A glutamate sits midway along a helical face of this target, a putative pterin-4-alpha-carbinolamine dehydratase from Streptomycetaceae, placing a negative charge among greasy valine and leucine side chains. Nanobody variants against this site were each compared with the incumbent, the best design so far. The structures and binding effects, however believable, were computed rather than measured.

Target sequence: MTRVLGDAEIEDRMSGAEMRGWQREGSTLRRTVEAHDFPTVVRILEKIVVDTQKLNRCPDIDIRGGHVLHLTLHGDVGLTDVEVELAQRIELAAGSFVRGHA

Starting nanobody: EVQLVESGGGVVQPGGSLRLSCAASGFTISDYPMYWYRQAAGIERELIASIFMFGMKVYVDSVKGRFTISRDNSENTMYLQMNSLRAEDTGLYYCASKNVENYDADEFADYWGQGTLVTVSS

Folding the sequences together gives this model.
């Protein structure tokens, strides 16, 4: 059974470099990634899909202006290690593309 | 052997609709990201729509709200419903797929169809 994280534990986990750019709102984690172009957004999503299959969890995904990627992870009864781990993996995947190398 | 075969292209008036099909063989389309590209004369191929394994769909701004990507896993076929067509939508439309098991995401797709021509006459 996946353990729901307490507020202090979540704040500690979110202070790490691998959670940079993520914001917590209650039981949700949000990340906005501004990619160089639409193909770059798609390449980021390709990497995210691999992690969603491994963790059996998929973020809500919204693309604005063709290149701005909004990601939302919902904790049903609260945030767990699964949401935090997925956010960390997404940050690693997105970081390599945000620097704008085509 | 992997094959992607597009069909459904043709000539249509501005404002009209077309439905393109991409029949896949040699792999299961639900296991891979699938893409539509288009290429107008004299320019590079443009990625316009993607559908991922969980059914997530993304579109370039120029087609958002007018085109709908979908797939029928039982028929191993992907579709592109194109509505409100414009002259600038004229081009050769390709379906494509990428093998996520060899996941170096820096490159174009691994498999390509031959393309189907869409002409929007003004």
């Amino acid at each position: 059974m996946t353990r729901v994280l307490g507020d202090a534990e979540i704040e500690d986990r979110m202070s790490g470099a691998e959670m940079r750019g993520w914001q917590r709102e209650g039981s949700t984690l949000r990340r906005t990634v501004e990619a160089h172009d639409f193909p770059t957004v798609v390449r980021i999503l390709e990497k995210i899909v691999v992690d969603t299959q491994k963790l059996n969890r998929c973020p809500d995904i919204d693309i604005r202006g063709g290149h701005v990627l909004h990601l939302t992870l919902h904790g049903d009864v609260g945030l767990t290690d699964v949401e935090v781990e997925l956010a960390q993996r997404i940050e690693l995947a997105a970081g390599s593309f945000v620097r704008g190398h085509a | 052997e992997v094959q992607l075969v597009e069909s459904g292209g043709g000539v249509v008036q501005p404002g009209g609709s077309l439905r393109l099909s991409c029949a896949a063989s040699g792999f299961t389309i639900s296991d891979y990201p699938m893409y539509w590209y288009r290429q107008a004369a004299g320019i590079e191929r443009e990625l316009i729509a993607s559908i991922f394994m969980f059914g997530m769909k993304v579109y370039v701004d120029s087609v958002k709200g007018r085109f709908t990507i979908s797939r029928d896993n039982s028929e191993n076929t992907m579709y592109l419903q194109m509505n409100s067509l414009r002259a600038e939508d004229t081009g050769l439309y390709y379906c494509a797929s990428k093998n996520v098991e060899n996941y170096d995401a820096d490159e174009f797709a691994d498999y390509w169809g031959q393309g189907t021509l869409v002409t929007v006459s003004s």

In the starting model, the nanobody's Y35 and K98 met that glutamate, target E46, while CDR2 and nearby framework residues covered target F38, V42, L45 and V49. Below, residues belong to the nanobody unless marked as the target's.

## D106Q in CDR3

D106Q was predicted to be harmless. The aspartate had no stable partner, and the glutamine only grazed target V50. Although M53 picked up a contact with target Q53, removing the charge brought no advantage, and the starting design remained the incumbent.

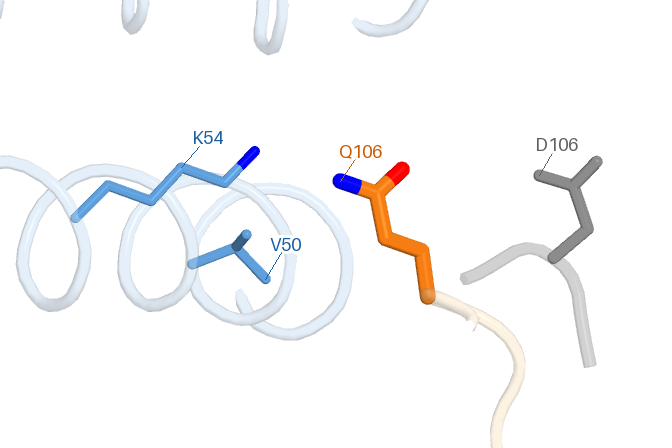
D106Q near target V50 and K54, with the old binder laid onto the new pose, the old side chain gray, the new one orange and target residues blue. Each close-up shows one of several predicted models, with close polar atoms joined by dashes; the discussion ignores those that don't recur across predictions.

## V58I in CDR2

The V58I variant was predicted to bind far worse. Valine had nestled against target F38, L45 and I63, whereas the isoleucine variant could not be placed reliably on the target. This hydrophobic patch may lack room for even one extra carbon.

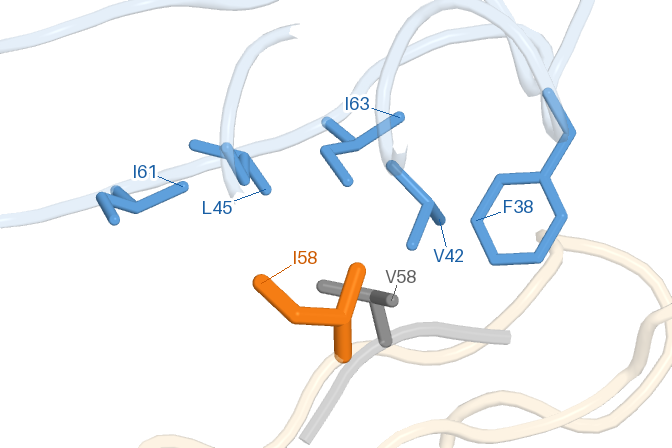
V58I among target F38, V42, L45, I61 and I63.

## Y59F in CDR2

Y59F left predicted binding about the same and was not kept. Both rings merely brushed target F38, suggesting that the tyrosine's hydroxyl contributed little.

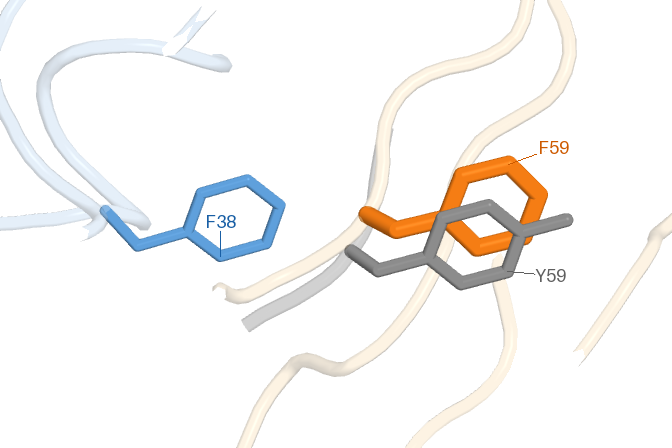
Y59F beside target F38.

## M53Y in CDR2

M53Y was predicted to be harmful. Methionine had rested on target V49, and tyrosine kept that contact while also reaching target Q53. The added contact did not explain the setback, though a rigid ring may be harder to accommodate than a flexible chain.

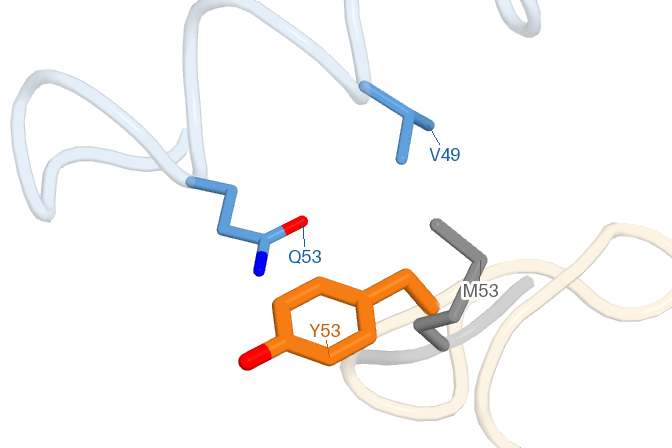
M53Y with target V49 and Q53.

## F54N in CDR2

With F54N, the nanobody was predicted to bind better, and this variant became the incumbent. Phenylalanine had lain against the polar target residues T52 and Q53; asparagine settled against target V49 instead. Meanwhile, L47 gained contact with target P39, and F52 with target V42. A smaller, polar residue at this edge may have let the neighbouring hydrophobic groups seat more closely.

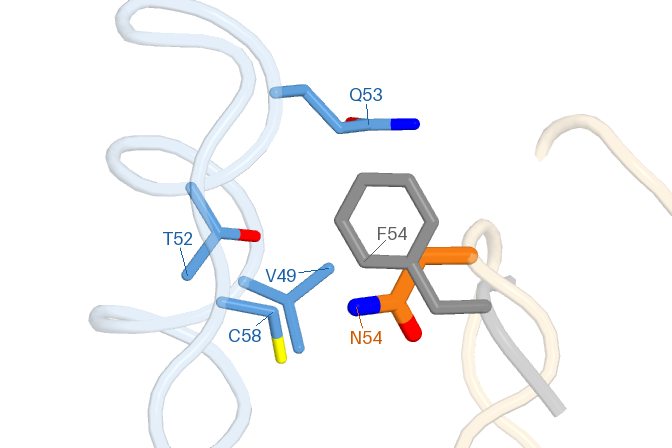
F54N with target V49, T52, Q53 and C58.

## K98R in CDR3

K98R was predicted to be harmless, and lysine stayed. In the incumbent's model, lysine lay near the similarly positive target R43. Arginine shared that awkward proximity, but also leaned against this neighbour and formed a salt bridge with target E46. Those additions produced no net benefit.

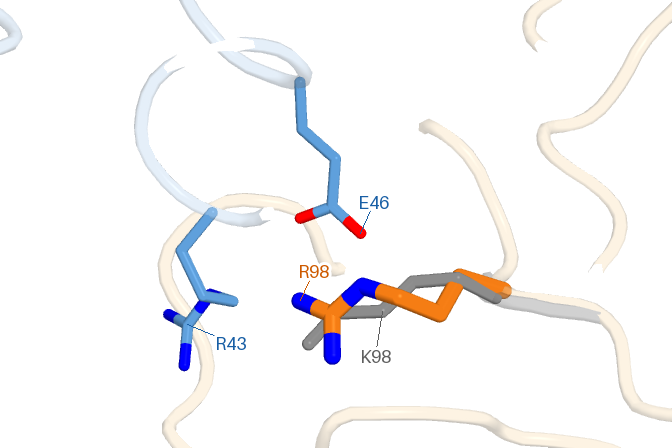
K98R near target R43 and E46.

## V58W in CDR2

V58W was predicted to be very harmful. Valine's fit against target F38, L45 and I63 gave way to a complex that could not be modelled with confidence. As with isoleucine, crowding was a likely cause, here from a much bulkier double ring.

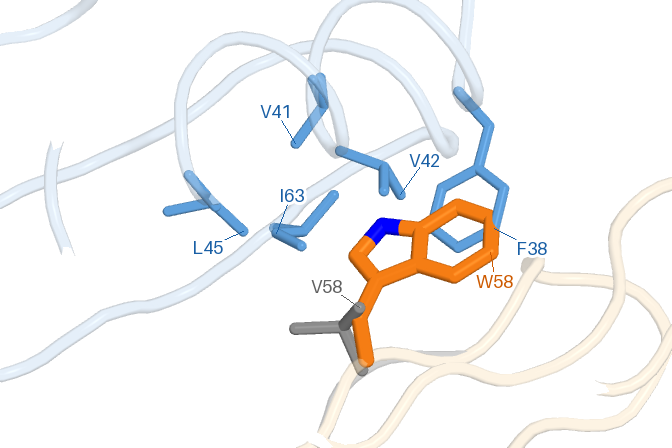
V58W laid onto the earlier design's pose, with target F38, V41, V42, L45 and I63.

## M53H in CDR2

The M53H variant was predicted to bind worse. Histidine preserved methionine's contact with target V49 and added a hydrogen bond to target Q53, while D61 gained one to the backbone of target G65. These gains left the result unexplained, but this was the second ring to fare poorly at position 53.

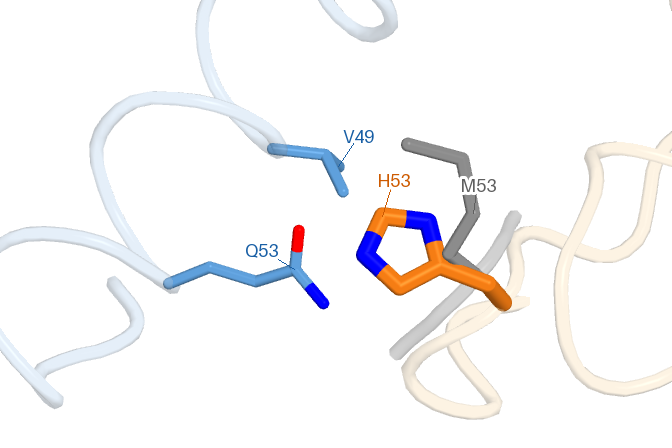
M53H beside target V49 and Q53.

## P33N in CDR1

P33N was predicted to be helpful and joined F54N in the incumbent. Proline had made no lasting contact, and asparagine only skimmed target E46 and V49, while M56 gained packing against target C58. The benefit may have been indirect, since replacing proline frees the backbone and could let adjacent loops adjust.

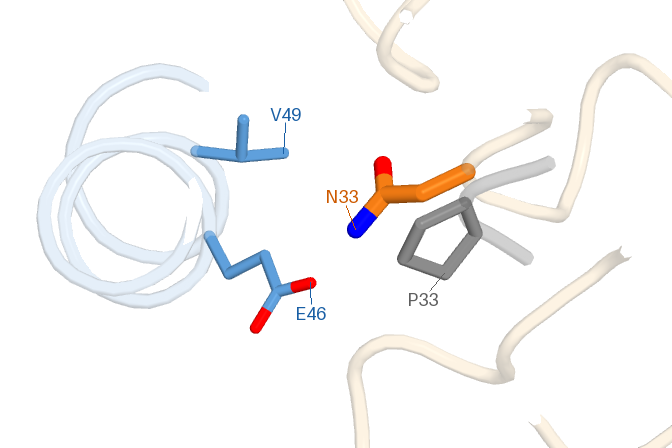
P33N near target E46 and V49.

## M53A in CDR2

The M53A variant was predicted to bind better and took over as incumbent. Methionine had by now been touching both target V49 and Q53, which alanine scarcely reached. Elsewhere, V100 gained packing against target V50 and Y103 against target E46, although K98 came close to the like charge of target R43. Together with the tyrosine and histidine results, this suggested that bulk at position 53 hindered the fit of other residues.

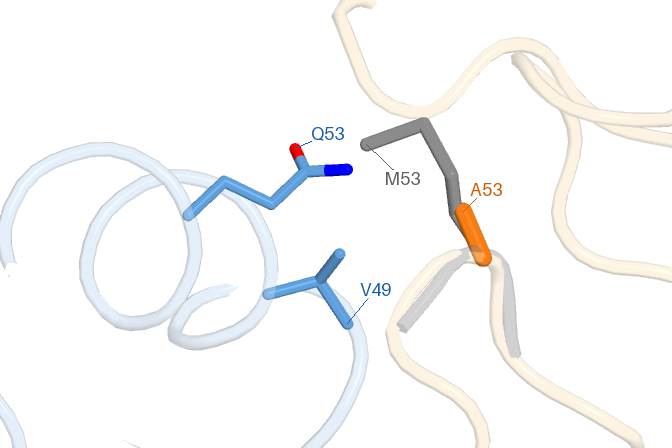
M53A with target V49 and Q53.

## K98Y in CDR3

K98Y was predicted to be strongly harmful. In this incumbent, lysine formed a salt bridge with target E46 despite the nearby target R43. Tyrosine hardly met the glutamate, and V100 lost its contact with target V50. Since arginine had been tolerated, positive charge was probably what mattered here.

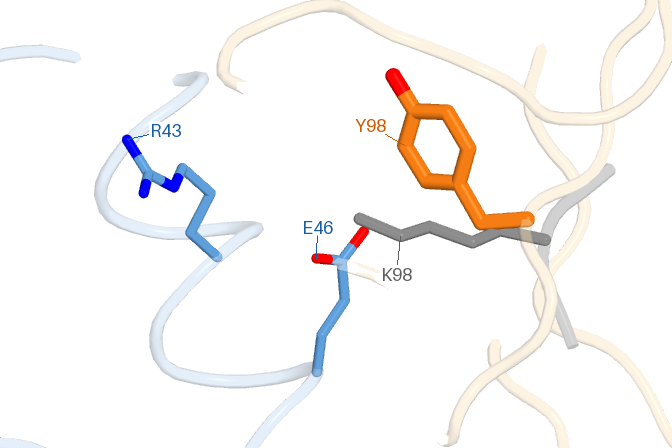
K98Y near target R43 and E46.

## E107I in CDR3

Predicted binding was essentially unchanged by E107I, so the incumbent stood. Neither side chain engaged the target steadily. New packing appeared between L47 and target P39, S50 and target V42, and K98 and target E46, while Y103 lost its contact with that glutamate.

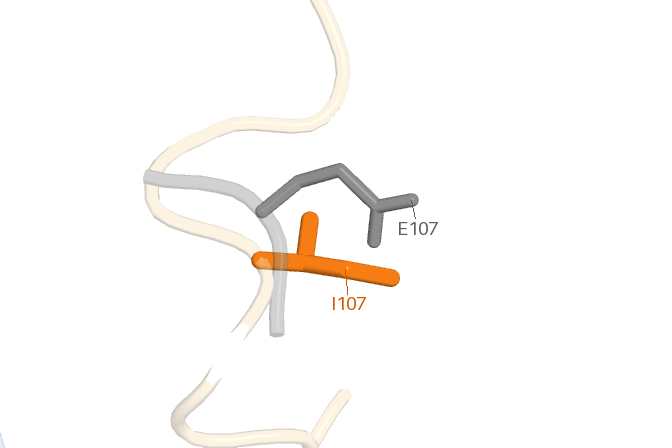
E107I, with no target residue close enough to draw.

## N54I in CDR2

With N54I, the nanobody was predicted to bind worse. Asparagine had been touching target V49 and hydrogen bonding to target T52; isoleucine lay against target V49 and Q53 but could not supply that bond. Y103 gained contact with target V50, but M56 parted from target C58 and K64 lost its salt bridge to target D62. Like phenylalanine, isoleucine seemed less suited to this polar edge than asparagine.

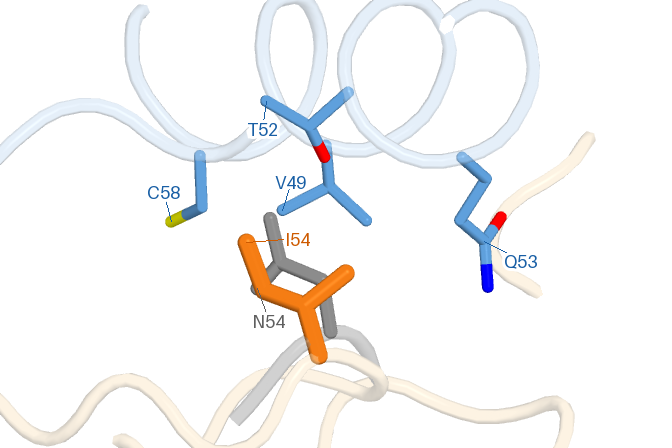
N54I with target V49, T52, Q53 and C58.

## F52V in CDR2

The F52V variant was predicted to bind much worse. The ring had spanned target V42, L45, E46 and V49, and valine reached only the last of these. N33 and Y35 gained packing against target E46, and V58 against target L45. However, Y35 left target V42, M56 left target C58, and N54 lost its hydrogen bond to target T52. The broad ring apparently both covered the helix and positioned its neighbours.

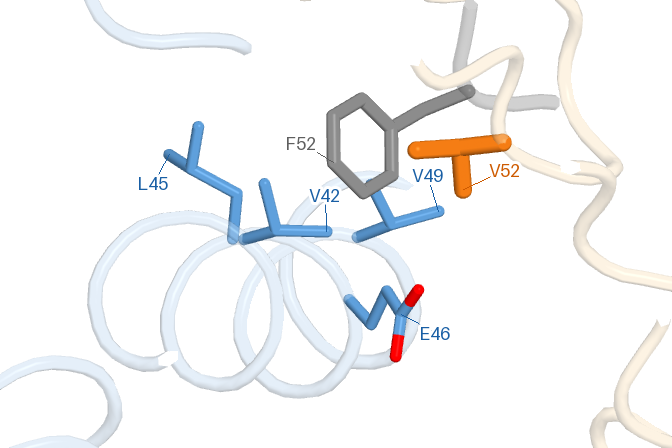
F52V facing target V42, L45, E46 and V49.

## N33L in CDR1

N33L was predicted to be highly harmful. Where asparagine had lightly touched target E46 and V49, leucine pressed against the glutamate. L47 gained contact with target P39, but Y35 and F52 both lost target V42, and the bond from N54 to target T52 disappeared. A larger, greasy group against a charged residue may have unsettled the centre of the interface.

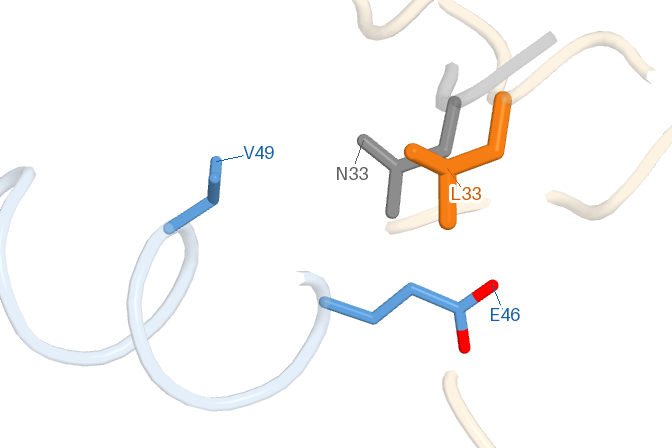
N33L beside target E46 and V49.

## S30E in CDR1

S30E was predicted to be harmless but was not carried forward. Neither serine nor glutamate made a persistent contact, so the added charge probably had little on the target to attract or repel.

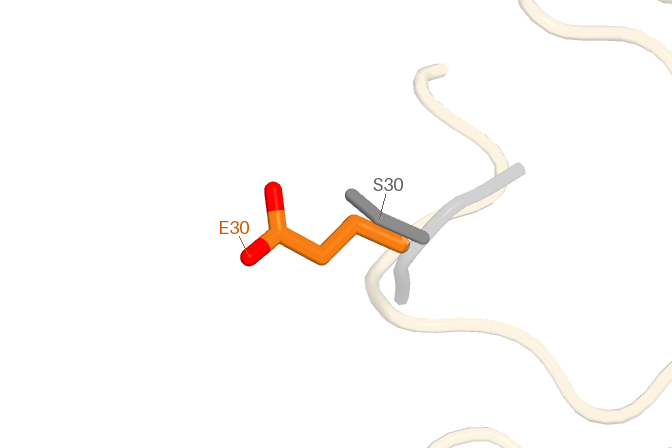
S30E, with no target residue near enough to show.

## D104Q in CDR3

D104Q made no appreciable difference to predicted binding, and the incumbent was retained. Aspartate's salt bridge to target K47 vanished, glutamine found no steady partner, and the backbone of A105 lost its hydrogen bond to target R43. Such polar links can be worth little when water readily replaces them.

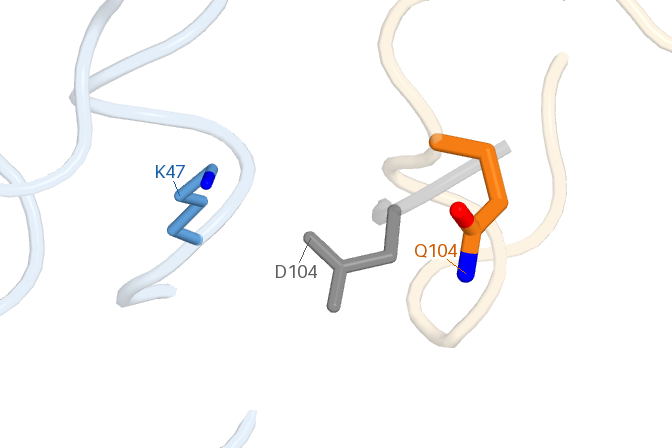
D104Q near target K47.

## What this target wants from a binder

The best design combined P33N+M53A+F54N. It was predicted to bind far better than the start, with a confidently modelled interface.

Final nanobody: EVQLVESGGGVVQPGGSLRLSCAASGFTISDYNMYWYRQAAGIERELIASIFANGMKVYVDSVKGRFTISRDNSENTMYLQMNSLRAEDTGLYYCASKNVENYDADEFADYWGQGTLVTVSS

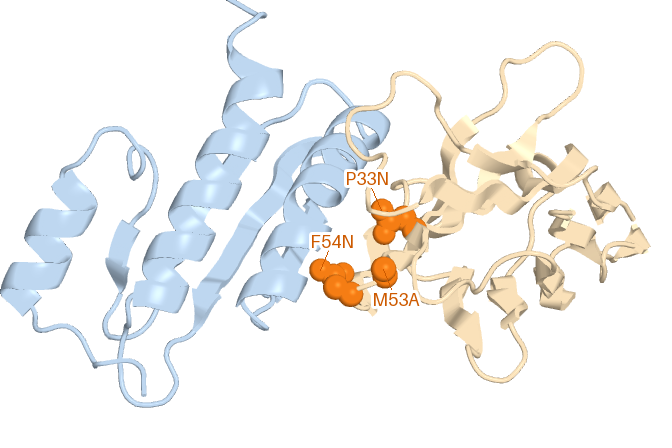
The whole final complex, with the target pale blue, the binder pale orange and the side chains that differ from the start as orange spheres.

The predictions favored a closely fitted hydrophobic core in CDR2: a broad aromatic ring at position 52 across the target helix, and a compact valine at 58 against target F38 and I63. L47, M56 and V60 extended that surface, though they were never varied. For target E46, the preferred partner was a positive side chain at 98, either lysine or arginine, accompanied in the final model by a hydrogen bond from Y35.

Around that core, the predictions favored small or polar residues: alanine at 53, asparagine at 54 to bond with target T52, and asparagine at 33 near the target's glutamate. Positions 30, 59, 104, 106 and 107 each tolerated the substitution tried. The changes to avoid, by these predictions, were enlarging 58, shrinking 52, replacing the charge at 98 with a ring, putting a ring at 53, or placing a bulky hydrophobic group at 33 or 54.